# Reading a minibinder interface on a SnoaL-like protein

A phenylalanine sits in a long loop of our target, close to an arginine and a proline. Nearby strands carry more arginines, so the site mixes oily surface with positive charge. The target is a SnoaL-like protein from Micromonosporaceae, possibly just one domain of it.

Target sequence: METLTADRLAIADVVNRYFMAIDSRDWDRLRGCFTDDVEGIYEGVRVAGGIDRIMAFFTGRSPVRFPLEIVDLRASMHFIGNHFAEVTGDRAVAQTYAQAHLIDRPATGPRMRTRGLRYLDELVRVDGRWLISRREHVLDWMRRDELLVAPAAAD

The starting minibinder, 66 residues long: MKLVGKMIVKNTDLKIYLFDDEEKDRYIIEILYYGEKFIFRLKKGQPLTEEEKKEAMLIAIGAVAF

In silico complex, binder last:
Amino acid sequence: METLTADRLAIADVVNRYFMAIDSRDWDRLRGCFTDDVEGIYEGVRVAGGIDRIMAFFTGRSPVRFPLEIVDLRASMHFIGNHFAEVTGDRAVAQTYAQAHLIDRPATGPRMRTRGLRYLDELVRVDGRWLISRREHVLDWMRRDELLVAPAAAD
Amino acid sequence: MKLVGKMIVKNTDLKIYLFDDEEKDRYIIEILYYGEKFIFRLKKGQPLTEEEKKEAMLIAIGAVAF
Repeated sequence: METLTADRLAIADVVNRYFMAIDSRDWDRLRGCFTDDVEGIYEGVRVAGGIDRIMAFFTGRSPVRFPLEIVDLRASMHFIGNHFAEVTGDRAVAQTYAQAHLIDRPATGPRMRTRGLRYLDELVRVDGRWLISRREHVLDWMRRDELLVAPAAAD
Repeated sequence: MKLVGKMIVKNTDLKIYLFDDEEKDRYIIEILYYGEKFIFRLKKGQPLTEEEKKEAMLIAIGAVAF
């Protein structure tokens, strides 16, 4: 039971490291959350197979061709909610509820999209570390708000 | 602009359109997602292959969904 408890804490830590990395645009740290053969499924679409493709998905920059010139997301902030992990040996499944706040700054002032979502993750233990091997994202709801103040764009 | 790629995701309100904007030598990716519209631009340089069009549309989903 202590080993299971330690594993469940370590798995929650991977998800939290993902949130911290994506929000700080720490792409090296973000890459470290996933296996090399990770699969990404967003809204029923297989958006990525393999670490290079999922990183292209997160950054909006293809490693094979031209980077996209995107309309910038100025900032993001992800909050973890309910989290469960079930561990079987060196494999695990986890579900995470989250709210993601995505901020942009159109000419009319800063605004925010808030996404209520779930991650359905599969994880494996690799060299003593838990890594996400399959990430499924399910959007449950979304709203938009105007903001009185917003953080500066991440550089 | 001329539509040159499209992706409609069943069971969600996610639609992705890829346009060739010849006047400005670029591609435009338009995503309609639960009442929101997102616009992304890609410098053309060379025409995209069919596989590259799909890749560009998939990558653009990440910019709005993560």

Every structure and binding outcome here is computed by a model, not measured. Each trial mutates the binder and is compared with the current lead, initially the starting design.

## 1. I39→M + R41→K

Both positions lie on the binder's fourth strand. I39 grazes target V71, while R41 rests on V71 and pairs backbones with target E69. Would you call I39→M + R41→K a gain, a loss or neutral?

Neutral, by prediction, so the starting design stays. M39 finds no lasting contact and K41 only brushes E69. Lysine keeps a long, positive side chain, which may be enough here.

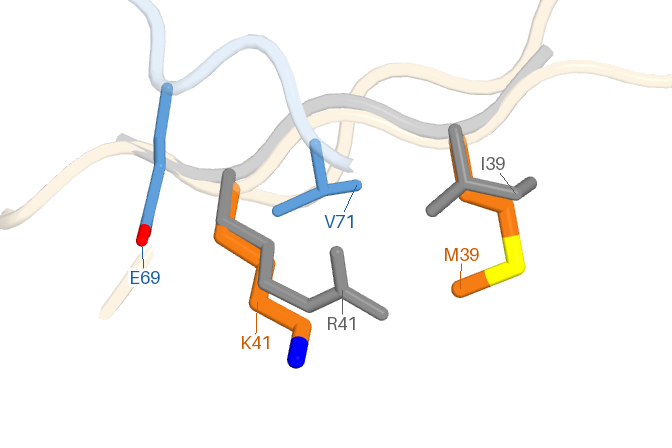
R41→K and I39→M near target E69 and V71, with old side chains gray, new ones orange and target residues blue. Here and below, any dashes link polar atoms that lie close in one sampled model; the text follows the consensus of the predictions, so the two can differ.

## 2. F38→Y + G62→I

Binder F38, on the same strand, lies against target R113, and G62 in the binder's helix skims target F57. How should F38→Y + G62→I rank against the current lead?

Below it in predicted binding. The model cannot place this variant reliably, so contacts offer no explanation.

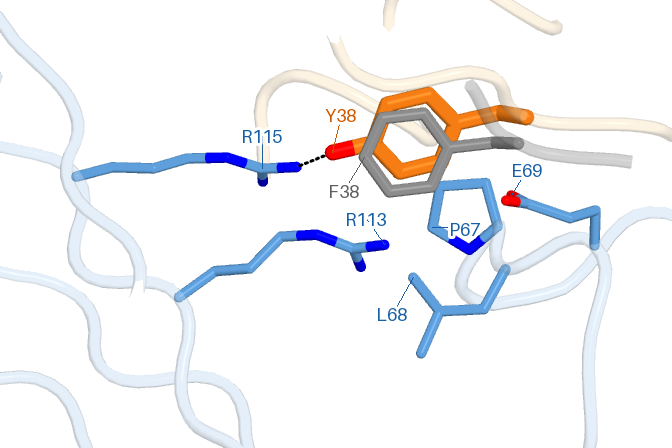
F38→Y with target P67, L68, E69, R113 and R115.

## 3. Y33→Q + A65→I

Binder Y33, on the third strand, leans on target E43 and L139. A65, at the helix's end, hydrogen-bonds through its backbone to target H137. What happens to binding with Y33→Q + A65→I?

It is predicted to rise sharply, and this becomes the current lead. Q33 hydrogen-bonds to target E43 and R115. I65 keeps the backbone bond and nestles against target Y42, E43, F57 and R115, while binder T12 gains a hydrogen bond to E43. Better polar pairing and fuller packing may both contribute.

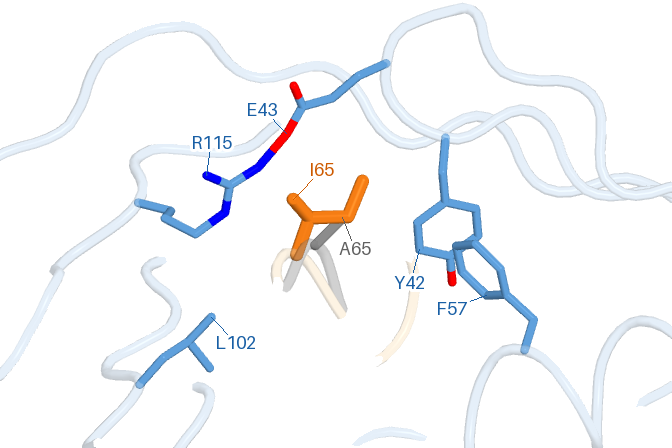
A65→I among target Y42, E43, F57, L102 and R115.

## 4. Q33→E + L48→V

Binder Q33 bridges target E43 and R115, and binder L48, in a loop, touches target F66. Assume Q33→E + L48→V is introduced: is binding predicted to drop?

Yes, it is. E33 forms a salt bridge with R115 and V48 still reaches F66, but binder positions 33 and 12 both lose their bonds to E43. Glutamate cannot donate a hydrogen bond as glutamine does and may repel E43, though the valine could share the blame.

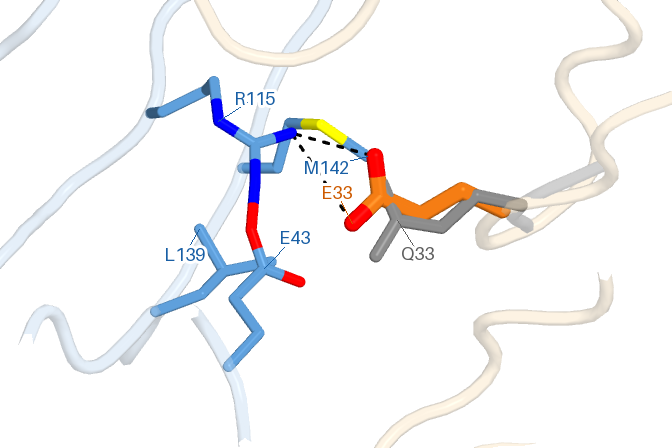
Q33→E beside target E43, R115, L139 and M142.

## 5. E36→D + L48→A

Binder E36, on the fourth strand, forms salt bridges with target R111 and R144, and L48 rests on target F66. Does E36→D + L48→A compromise binding?

No, it is predicted to match the current lead, which stays. D36 keeps both bridges and A48 still meets F66. Shorter side chains of the same character appear sufficient.

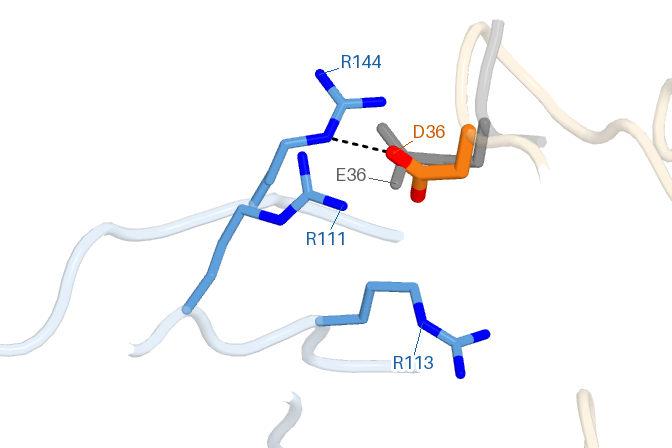
E36→D with target R111, R113 and R144.

## 6. F38→L + G62→D

Binder F38 covers target R113, while G62 hardly reaches target F57. Can we order F38→L + G62→D without worrying about losing binding?

No, predicted binding falls steeply. L38 only grazes R113, D62 pairs with target R53 and touches I54, and the binder shifts, breaking its T12 bond to target E43. Position 62 may lack room for a side chain, but both substitutions there come with a change at 38, so the cause stays open.

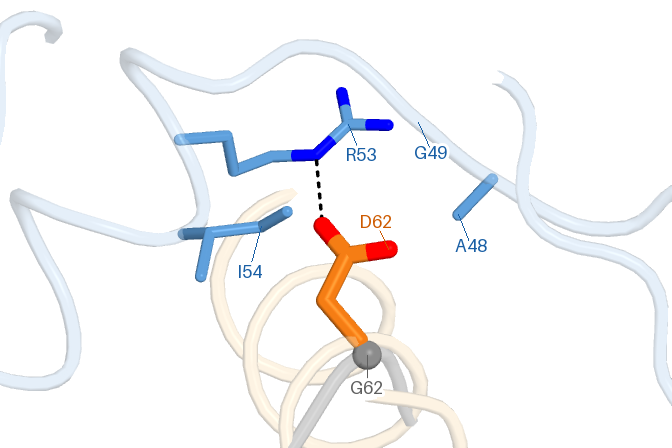
G62→D near target R53 and I54, with the old binder laid onto the new pose.

## 7. I65→F

Binder I65 fits among target Y42, E43, F57 and R115. Is I65→F a gain, a loss or neutral?

A predicted loss. The ring reaches target H137 but gives up F57, and the bonds from binder T12 to target E43 and binder Q33 to target R115 disappear. The larger, flat side chain probably disturbs its polar neighbors.

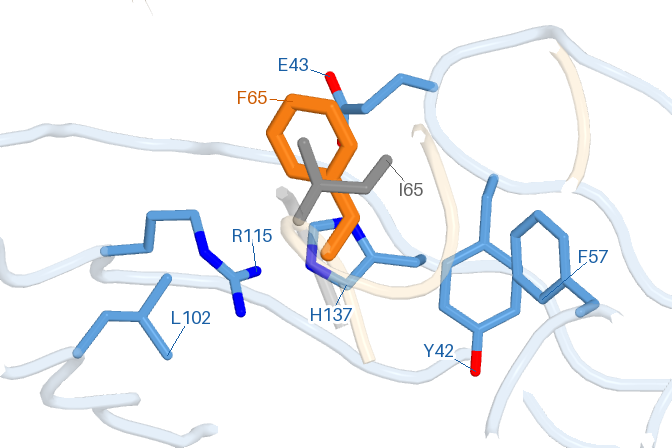
I65→F among target Y42, E43, F57, R115 and H137.

## 8. E55→D + I59→T

In the binder's helix, E55 hydrogen-bonds to target S62, and I59 lies against target A56, G60, F66 and L68. Where should E55→D + I59→T rank?

Level with the current lead in predicted binding, so it is not kept. Both new residues engage target R53, D55 by a salt bridge and T59 by a hydrogen bond. These may offset the packing lost at A56 and F66.

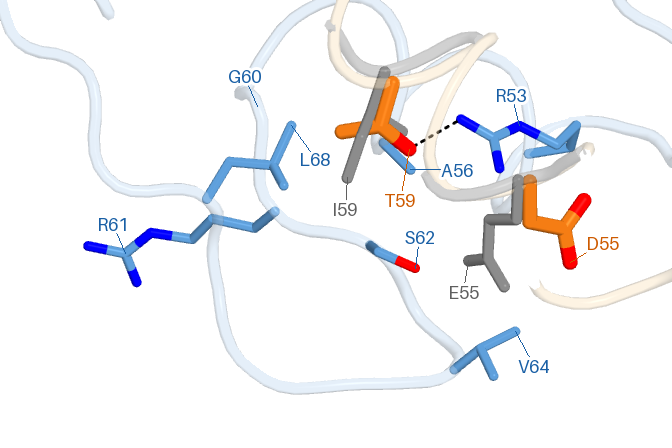
I59→T and E55→D near target R53, A56, G60, S62 and L68.

## 9. E36→D + I59→M

Binder E36 pairs with target R111 and R144, and I59 sits against the target's A56 and adjoining loop. What does E36→D + I59→M do to binding?

Predicted binding goes up, giving a new current lead. D36 keeps its bridges, and M59 extends its packing to target R61 and S62. Flexible methionine plausibly follows the loop better. E36→D appears in a neutral pair in trial 5, which points toward M59 without isolating it.

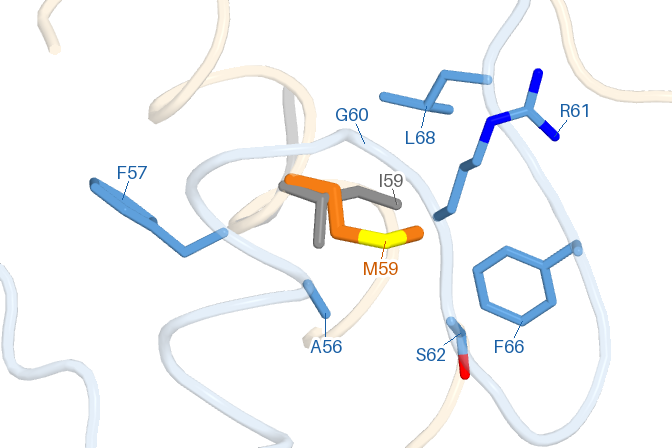
I59→M against target A56, G60, R61, S62, F66 and L68.

## 10. R41→V

Binder R41 lies along target E69, their backbones hydrogen-bonded. Suppose we introduce R41→V: is binding expected to drop?

Yes, a drop is predicted. The backbone bond survives, but the packing on E69 goes. Given that lysine is tolerated in trial 1, a long, positive side chain seems to suit this acidic neighbor.

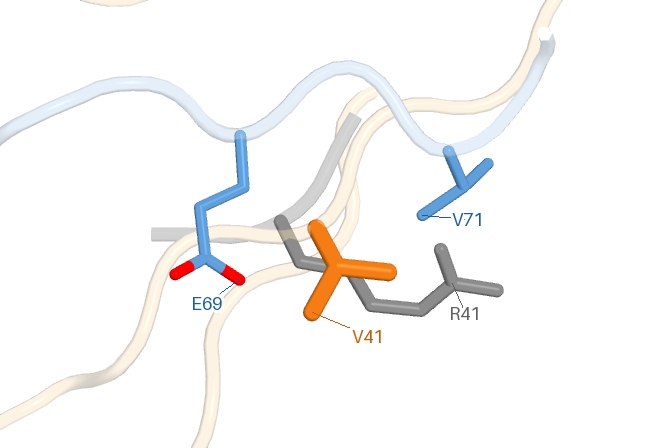
R41→V beside target E69 and V71.

## 11. F40→R + L42→F

On the binder's fourth strand, F40 contacts target I70 and L42 contacts target F66. Does F40→R + L42→F compromise binding?

Yes, according to the prediction. R40 trades I70 for a salt bridge with target D72, and F42 touches target F66 and L68. Binder M59 loses target G60 and R61. An exposed salt bridge may repay lost nonpolar packing poorly, or the bulkier F42 may displace the loop.

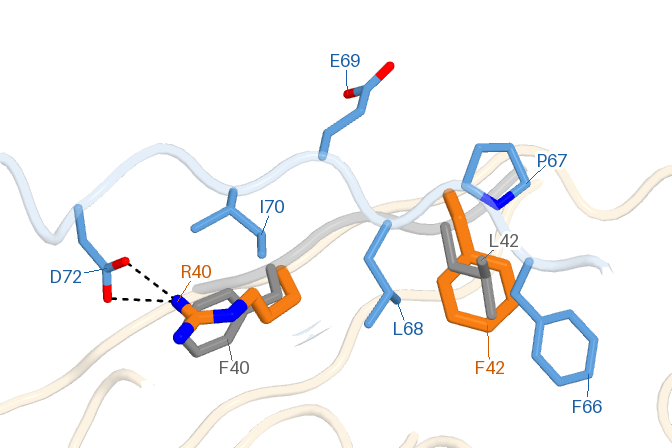
F40→R and L42→F along target F66, L68, I70 and D72.

## 12. L48→S

Binder L48 sits against the ring of target F66. Could we order L48→S and expect to keep binding?

No, the predicted loss is large. S48 holds no stable contact, binder M59 loses target F66, and the backbone bond between binder R41 and target E69 breaks. Since alanine is tolerated in trial 5, the trouble is probably polarity more than size.

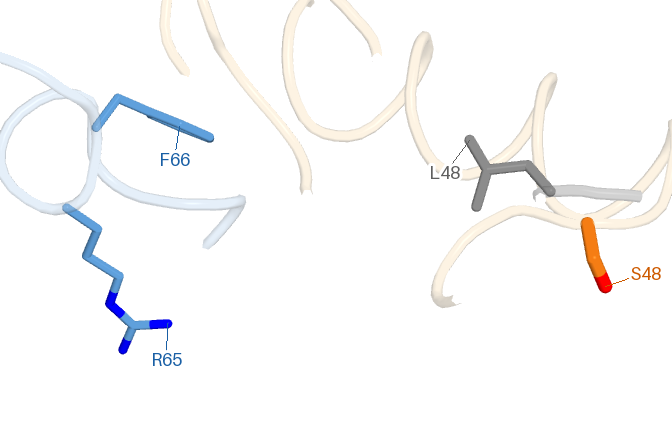
L48→S near target R65 and F66.

## 13. R41→E + A60→L

Binder R41 runs alongside target E69, and A60, in the helix, just reaches target L68. Is R41→E + A60→L a gain, a loss or neutral?

A heavy predicted loss. L60 settles on L68, but E41 loses its hold on the target, and binder M59 slips off target G60 and R61. Repulsion from E69 would fit the other results at 41, although crowding by L60 may contribute.

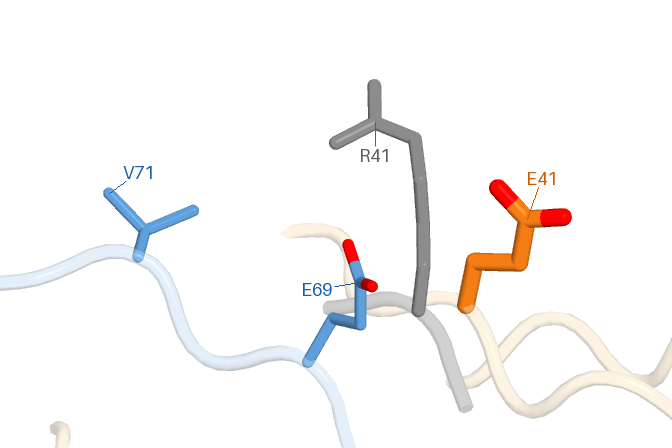
R41→E near target E69 and V71.

## 14. K37→W + I65→G

Binder K37, on the fourth strand, has no regular partner, whereas I65 is lodged against target Y42, E43 and R115. How should K37→W + I65→G rank?

Below the current lead in predicted binding. W37 makes a backbone hydrogen bond to target R113, G65 only skims its surroundings, and the binder moves. Removing the isoleucine likely removes an anchor, though the tryptophan's part is unresolved.

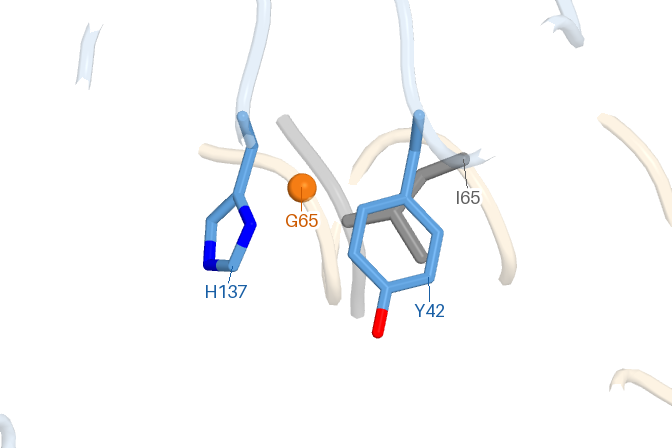
I65→G near target Y42 and H137, with the old binder laid onto the new pose.

## 15. A63→Q

Binder A63, in the helix, sits at the edge of contact with target F57, I70 and L73. What happens to binding with A63→Q?

It is predicted to rise, and the variant becomes the current lead. Q63 hydrogen-bonds to the backbone of target F57 and F58 and lies against I70. Glutamine seems long enough to reach backbone groups that alanine leaves unpaired.

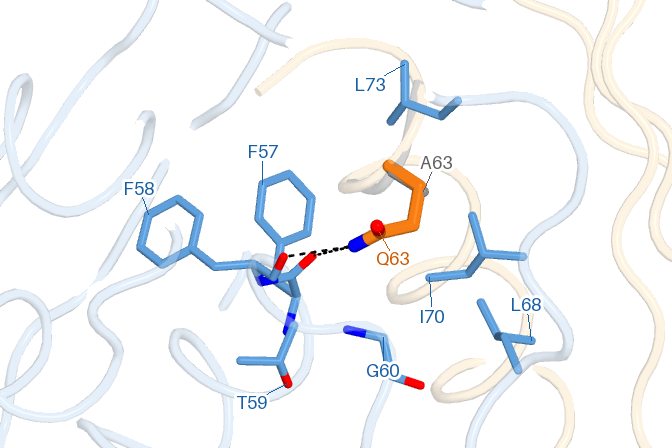
A63→Q with target F57, F58 and I70.

## 16. Q63→L + V64→E

Binder Q63 bonds to the target backbone at F57 and F58, and its neighbor V64 makes a backbone bond to target R113. Assume Q63→L + V64→E is introduced: is binding predicted to drop?

Yes, and by a lot. L63 touches both phenylalanines but cannot hydrogen-bond through its side chain, while E64 pairs with target R115. The binder shifts, and its T12 and Q33 lose their bonds to target E43. Either mutation could drive that move.

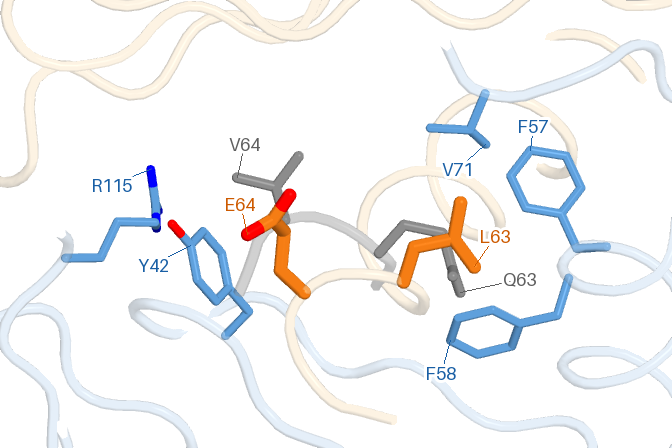
Q63→L and V64→E near target Y42, F57, F58 and R115, with the old binder laid onto the new pose.

## What this target wants

The best design comes from trial 15 and carries Y33→Q + E36→D + I59→M + A63→Q + A65→I. Its interface is confidently modelled, and its predicted binding is far better than the start's.

Its sequence: MKLVGKMIVKNTDLKIYLFDDEEKDRYIIEILQYGDKFIFRLKKGQPLTEEEKKEAMLMAIGQVIF

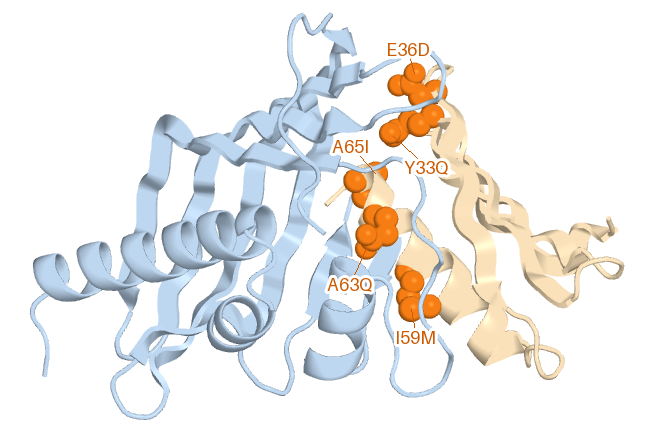
The final complex, with the target pale blue, the binder pale orange and side chains that differ from the start as orange spheres.

At the end of the binder's helix, the predictions favor isoleucine at 65 against target Y42 and F57, and glutamine at 63 to reach the target backbone. Binder F66, never varied, sits among target I22, H78 and L102. Nearby, binder T12 and a neutral Q33 hydrogen-bond to target E43.

Along the target's long loop, they favor nonpolar residues at binder 40, 42 and 48, methionine at 59, and a long, positive side chain at 41. Facing the target's strand arginines, they favor an acid at binder 36 and retaining F38.

They disfavor serine at 48, valine at 41 and phenylalanine at 65. Glycine at 65, side chains at 62 and acids at 33, 41 or 64 are suspect too, though tested only in pairs. Several variants gain a salt bridge and still fall in predicted binding, so judge each new contact against those it displaces.